Designing a minibinder against a BPSL0067 family protein

A valine on a loop of the target is the landmark of this site, a small greasy knob between two helices of the starting binder. The target is a BPSL0067 family protein from Pseudoduganella aquatica, possibly one domain of it, and the binder is an 81-residue helical miniprotein. Every structure here, and every gain, loss or tie, is computed rather than measured.

Target sequence: MPYTYSKVDDLQKTDMVGSHQCVALVQVYAGAPSTLAWRKGDDVVGNAAIKKGTAIATFIDAKYPNRSTGNHAAFYLKDGVGGIYIMDQWKTKPGGKVSSRFIPRLGKHKKGRFIRPSNNADAYSIIE

Starting binder: SSASAALLAELLEILQQMIQQYKEAGTPKGKKKMRAIEAFMRYLQYMFANGASAEELKKVYMKFLRKLMADDDDDDDAQQQ

Modelled complex:
Amino acid sequence: MPYTYSKVDDLQKTDMVGSHQCVALVQVYAGAPSTLAWRKGDDVVGNAAIKKGTAIATFIDAKYPNRSTGNHAAFYLKDGVGGIYIMDQWKTKPGGKVSSRFIPRLGKHKKGRFIRPSNNADAYSIIE
Amino acid sequence: SSASAALLAELLEILQQMIQQYKEAGTPKGKKKMRAIEAFMRYLQYMFANGASAEELKKVYMKFLRKLMADDDDDDDAQQQ
Repeated sequence: MPYTYSKVDDLQKTDMVGSHQCVALVQVYAGAPSTLAWRKGDDVVGNAAIKKGTAIATFIDAKYPNRSTGNHAAFYLKDGVGGIYIMDQWKTKPGGKVSSRFIPRLGKHKKGRFIRPSNNADAYSIIE
Repeated sequence: SSASAALLAELLEILQQMIQQYKEAGTPKGKKKMRAIEAFMRYLQYMFANGASAEELKKVYMKFLRKLMADDDDDDDAQQQ
């Protein structure tokens, strides 16, 4: 079951929550569990069924990796031209607030890994 | 056309949001990207004023977006958890 927060638009420019890491946002507001329990759902890009406020993340081998880079979690807001809009936080985010941003589709390297997964719409799947 | 005008408005909104993100980051590389985006926004407006279709606007926008991001490192460390 996806984790959703229907009031996601109200988070714009609010104070960060929890540890201020990206995962805390979806855990606090949408009740997402420990990242160890996260499973990779459907891809976000091209997903006509995804709802605004759905918690999404990058996955490697269908797991949320506990790495220092290449990991990100956010709320899906809507499609945009060539990418998606998300609502997110991270500890050093400029402005120091929860806020929305556009991230583009960047595709994959020749070896099949997503280019810059945290900033690449193609790399995101629904958290289940 | 009204389709071209609606698309232009959406593209300019996206590009402006990207400018704001780079402005808040404040890095020298981000500043260079802001300038590139500003110049591209003027180019899109010029194309529209000269009758470019929505398809033509989208095509150059997608090419610009890829070019803008191609010179970034594969290092996602700036997206710290």

The valine is target V81. Around it sit binder E10, L11 and I14 from helix 1, and K58 and Y61 from helix 3. Binder Q17 hydrogen-bonds to the backbone of target F102, binder L65 and M69 cover target P104, and the binder's acidic tail runs past target R116. Each trial makes substitutions in the best binder so far, called the parent.

Trial 1 is L11F, and the variant is predicted to bind far less strongly. The phenylalanine still meets target V81, as the leucine does, but binder K58 leaves that valine and binder Q17 loses its hydrogen bond to target F102. The ring may be too bulky for this spot, shifting its neighbours.

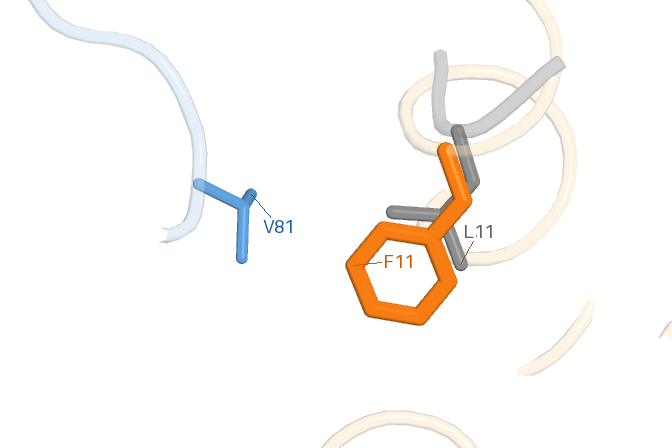
L11F beside target V81, with the old side chain gray, the new one orange and target residues blue. Dashes in these pictures mark polar contacts in a single prediction; the text counts only contacts that most of the models share.

In trial 2, with I14L/Q81G, the parent is predicted to remain much the better binder. In the parent, binder I14 lies against target V81, Y85 and F102, and binder Q81 against target N71. The variant cannot be placed reliably, so its contacts are unknown. Either the reshaped side chain at 14 or the loss of the glutamine could be responsible.

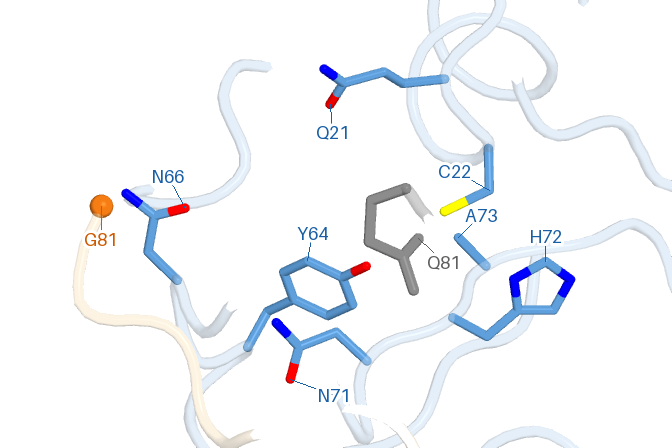
Q81G near target Q21, N71 and H72, with the variant laid onto the parent's pose.

With Y61M/D73E, in trial 3, predicted affinity falls sharply. Binder Y61 both leans on target V81 and hydrogen-bonds to its backbone, and methionine keeps neither interaction. Binder position 73 only grazes target R116 with either acid. The tyrosine is therefore the likelier cause, though the pair is not separated.

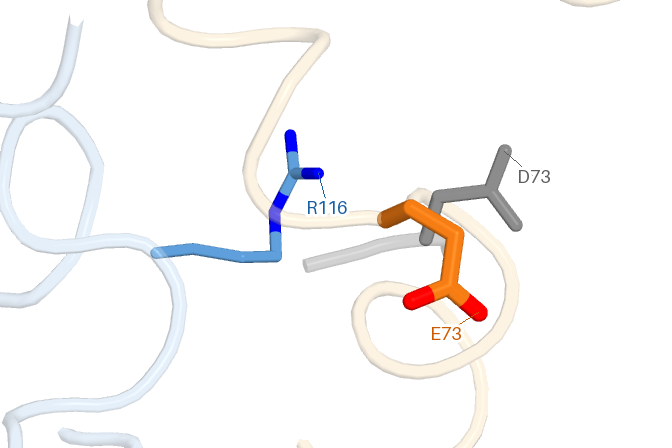
D73E beside target R116.

The L65N variant of trial 4, modelled with the target, appears a much weaker binder. The leucine rests on the ring of target P104, while the asparagine variant finds no dependable pose. A shorter, polar side chain is presumably a poor cover for this nonpolar surface.

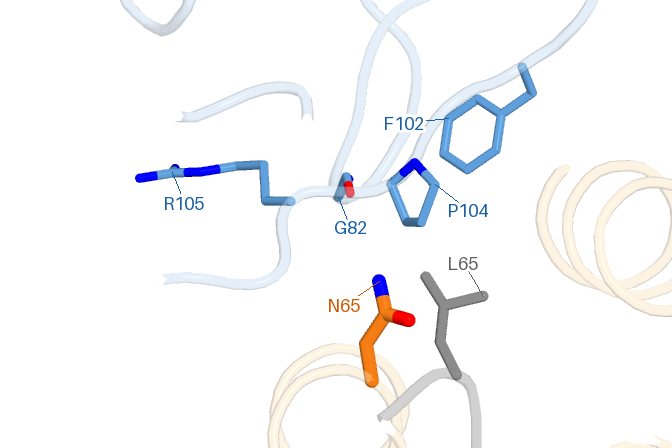
L65N with target G82, F102, P104 and R105.

Trial 5 is Y61F/A78P, which is predicted to bind less strongly. Binder F61 stays against target V81 but lacks the hydroxyl for the backbone hydrogen bond. Binder P78 reaches target W90 and N119, where alanine has no lasting contact. Both variants that give up Y61 fare worse, suggesting that its hydroxyl matters, but each carries a second substitution.

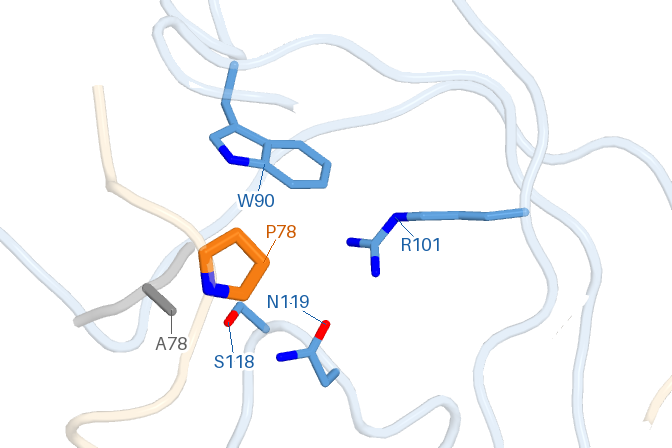
A78P with target W90, R101, S118 and N119.

Should L11Y/E24V go ahead, as in trial 6, the parent is expected to stay far in front. Binder L11 contacts target V81 and binder E24 just brushes target P94, but the variant's pose is too uncertain to read. The result fits the idea that position 11 has no room for a ring, although E24V may contribute.

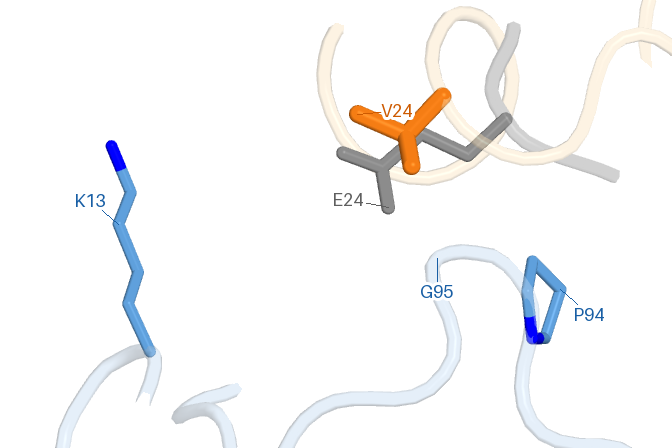
E24V near target K13, P94 and G95.

With Q21F, in trial 7, predicted affinity rises. The binder's glutamine only skims target R101 and F102, whereas the phenylalanine settles against target W90 and P94. Aromatic rings pair well with tryptophan and proline, so the gain plausibly comes from burying this patch. Binder A25 also meets target P94, and binder L65 reaches target F102. The Q21F variant becomes the parent.

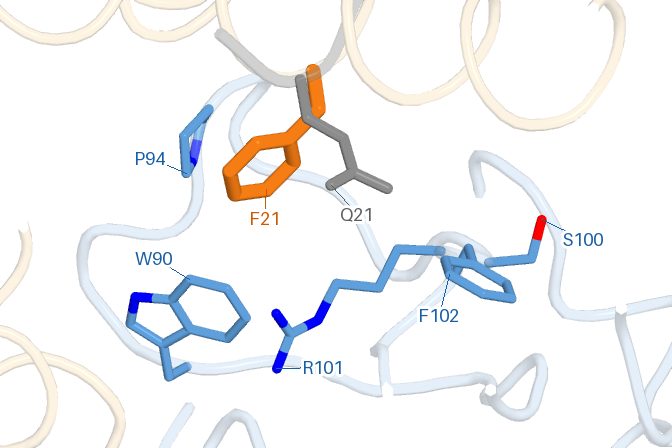
Q21F with target W90, P94, R101 and F102.

Modelled in complex, the E10L/M62T variant of trial 8 seems a far weaker binder. Binder E10 touches target V81 and binder M62 lies over target G82, and neither replacement holds a contact. Binder Q17 also loses its backbone hydrogen bond. Glycine offers no side chain to meet, so threonine may be too short to reach it, but this trial cannot divide the blame.

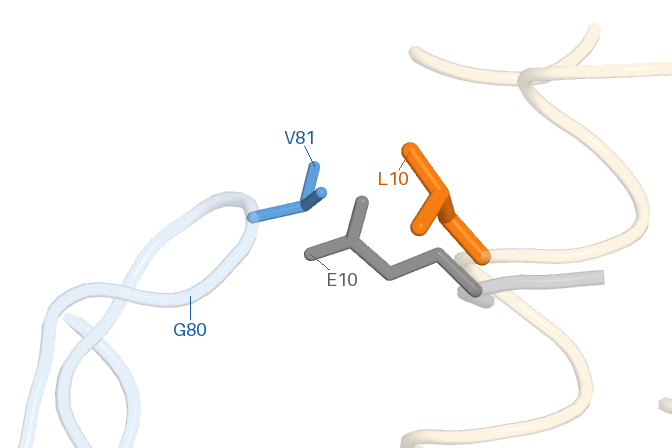
E10L beside target G80 and V81.

Trial 9 is K58F, and the variant is expected to bind about as strongly as the parent, which is kept. Lysine and phenylalanine both lie against target V81, suggesting that the contact needs only some hydrocarbon surface. Binder Q17 loses its bond to target F102 here too, so that loss does not always bring a predicted penalty.

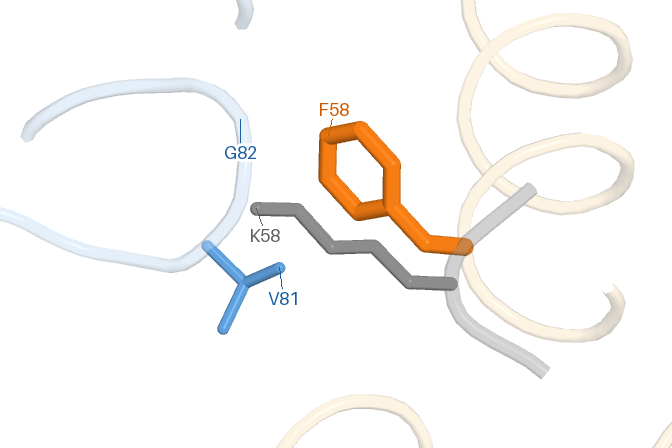
K58F beside target V81 and G82.

If I14V/F21A is made, as in trial 10, the parent remains by far the better predicted binder. Binder V14 keeps target F102 but lets go of target V81 and Y85. Binder A21 gives up the phenylalanine's hold on target W90 and P94. Both substitutions remove nonpolar bulk from helix 1, and either or both could account for the drop.

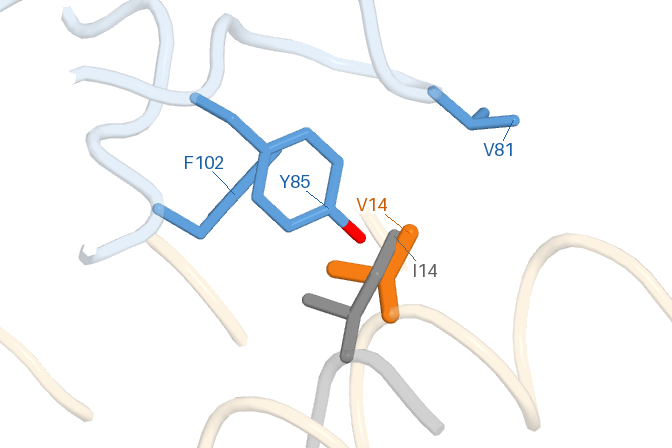
I14V with target V81, Y85 and F102.

With E24L/A70L, in trial 11, computed affinity goes up. Binder L24 gives up the glutamate's salt bridge to target K13 but lies across target G95 as well as P94. Binder L70 reaches target I115, where alanine merely grazes target R116, and binder D77 gains a salt bridge to that arginine. Added nonpolar contact is a reasonable explanation, though neither leucine can be credited alone. Both join F21 in the new parent.

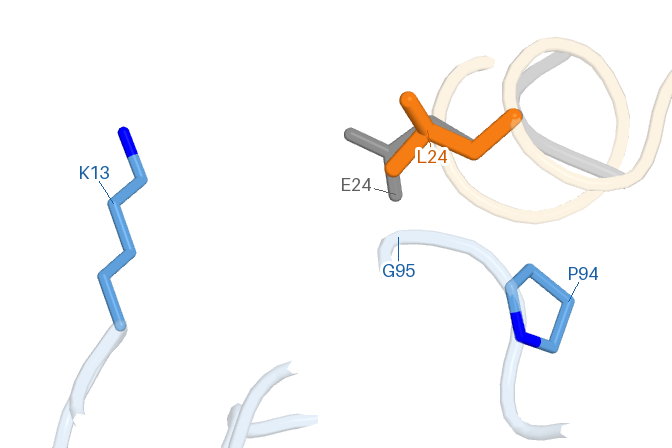
E24L with target K13, P94 and G95.

In the model, the E10L/A25S variant of trial 12 is seemingly no different as a binder, and the parent stays. Binder L10 keeps the contact with target V81, and binder S25 the one with target P94. Leucine is thus tolerated at position 10 here, which points toward M62T as the trouble in trial 8, although the parents differ.

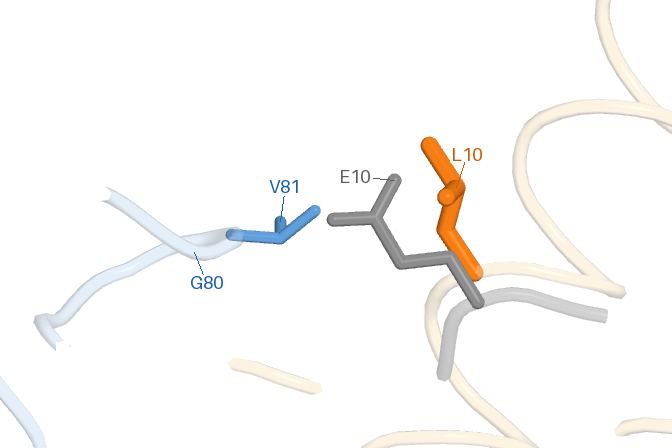
E10L next to target G80 and V81.

Trial 13 is L11F/M18L, which is predicted to bind much less strongly. Binder F11 touches target V81, but binder L7 and K58 come away from it. Binder position 18 is only at the fringe of target F102 with either side chain. The pattern echoes trial 1 and again suggests crowding by the ring.

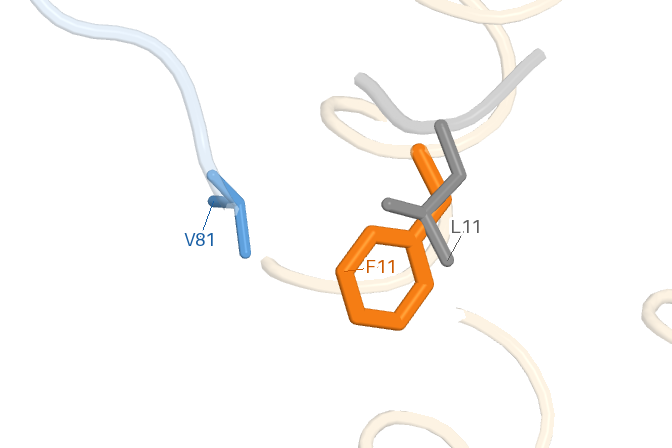
L11F next to target V81.

If L65W is introduced, in trial 14, the parent is roughly matched in predicted binding and is retained. Tryptophan covers target F102 and P104, as leucine does, while binder M69 slips off that proline and binder Q17 loses its bond to target F102. Taken with L65N, this implies that position 65 needs a sizeable nonpolar side chain but gains nothing from extra bulk.

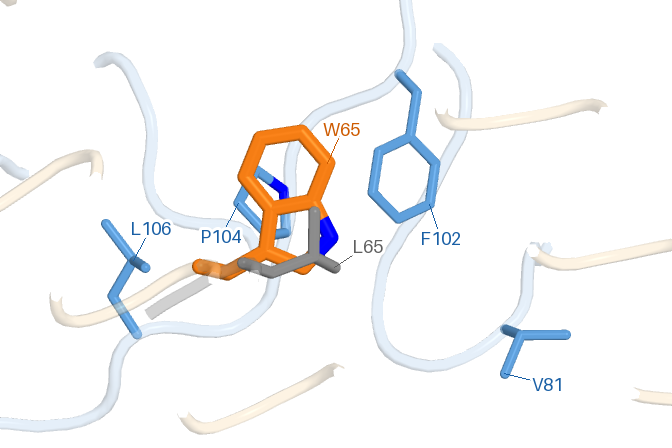
L65W with target V81, F102, P104 and L106.

With L24P, in trial 15, expected affinity falls. Proline meets target P94 and G95 just as leucine does, so the local contacts do not explain the loss. Proline lacks a backbone NH and may distort helix 1. The tail also rearranges, with binder D74 replacing D77 in the salt bridge to target R116.

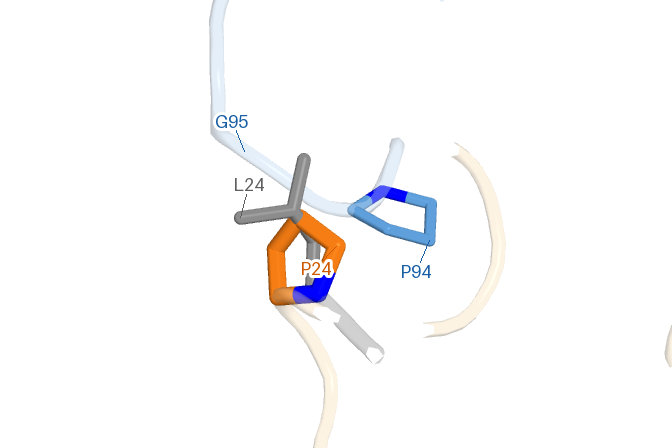
L24P beside target P94 and G95.

The modelled K58E/M69F variant of trial 16 appears to bind about as well as the parent, which is unchanged. Binder E58 still touches target V81, so charge seems to matter little there. Binder F69 covers target P104 and L106 like the methionine and keeps the hydrogen bond to target R116, which uses the binder's backbone and needs no particular side chain.

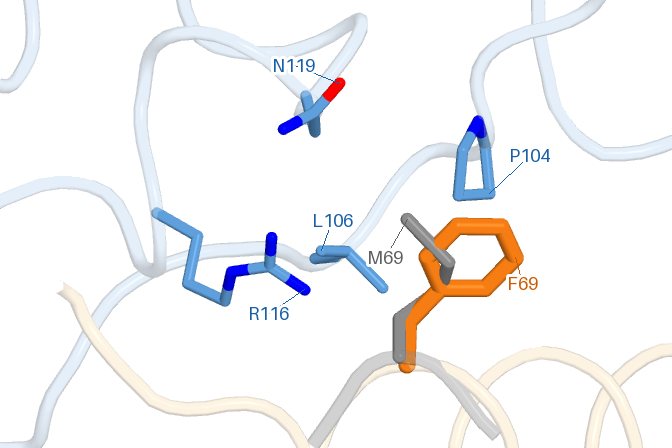
M69F with target P104, L106, R116 and N119.

The best design overall is the parent from trial 11, carrying Q21F/E24L/A70L. It is predicted to bind far better than the starting design, and its interface is modelled with confidence.

Final binder: SSASAALLAELLEILQQMIQFYKLAGTPKGKKKMRAIEAFMRYLQYMFANGASAEELKKVYMKFLRKLMLDDDDDDDAQQQ

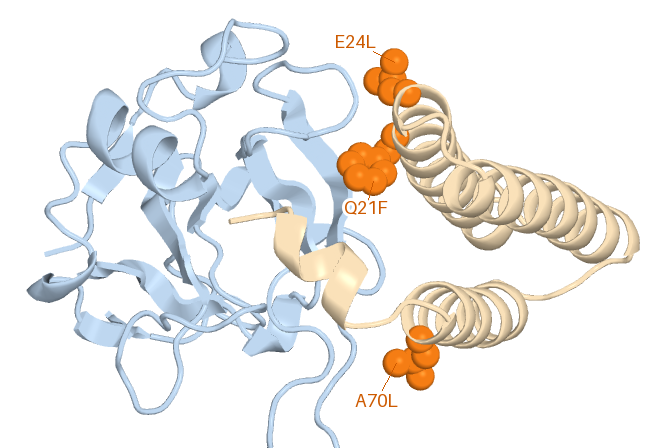
The final complex, with the target pale blue, the binder pale orange and the side chains that differ from the start as orange spheres.

Around target V81, the predictions favor a close fit: leucine at binder position 11, isoleucine at 14 and a tyrosine at 61 that can bond to the target's backbone, with methionine at 62 over neighbouring target G82. The evidence for the last three comes only from paired substitutions. Binder position 58 accepts lysine, glutamate or phenylalanine, and position 10 can take leucine.

Farther out, the predictions favor nonpolar cover. An aromatic ring at binder position 21 against target W90 and P94 is the one gain traced to a single substitution. Leucines at 24 and 70, facing target P94 and G95 and target I115 respectively, help as a pair. Target P104 and its neighbours suit large nonpolar side chains, leucine or tryptophan at binder position 65 and methionine or phenylalanine at 69. In the final model, binder D72 and D77 supply negative charge for target R116. The predictions argue against a ring at binder position 11, a small polar residue at 65 and proline at 24, and, less directly, against shrinking the side chains at 14, 21 or 62 or giving up the tyrosine at 61.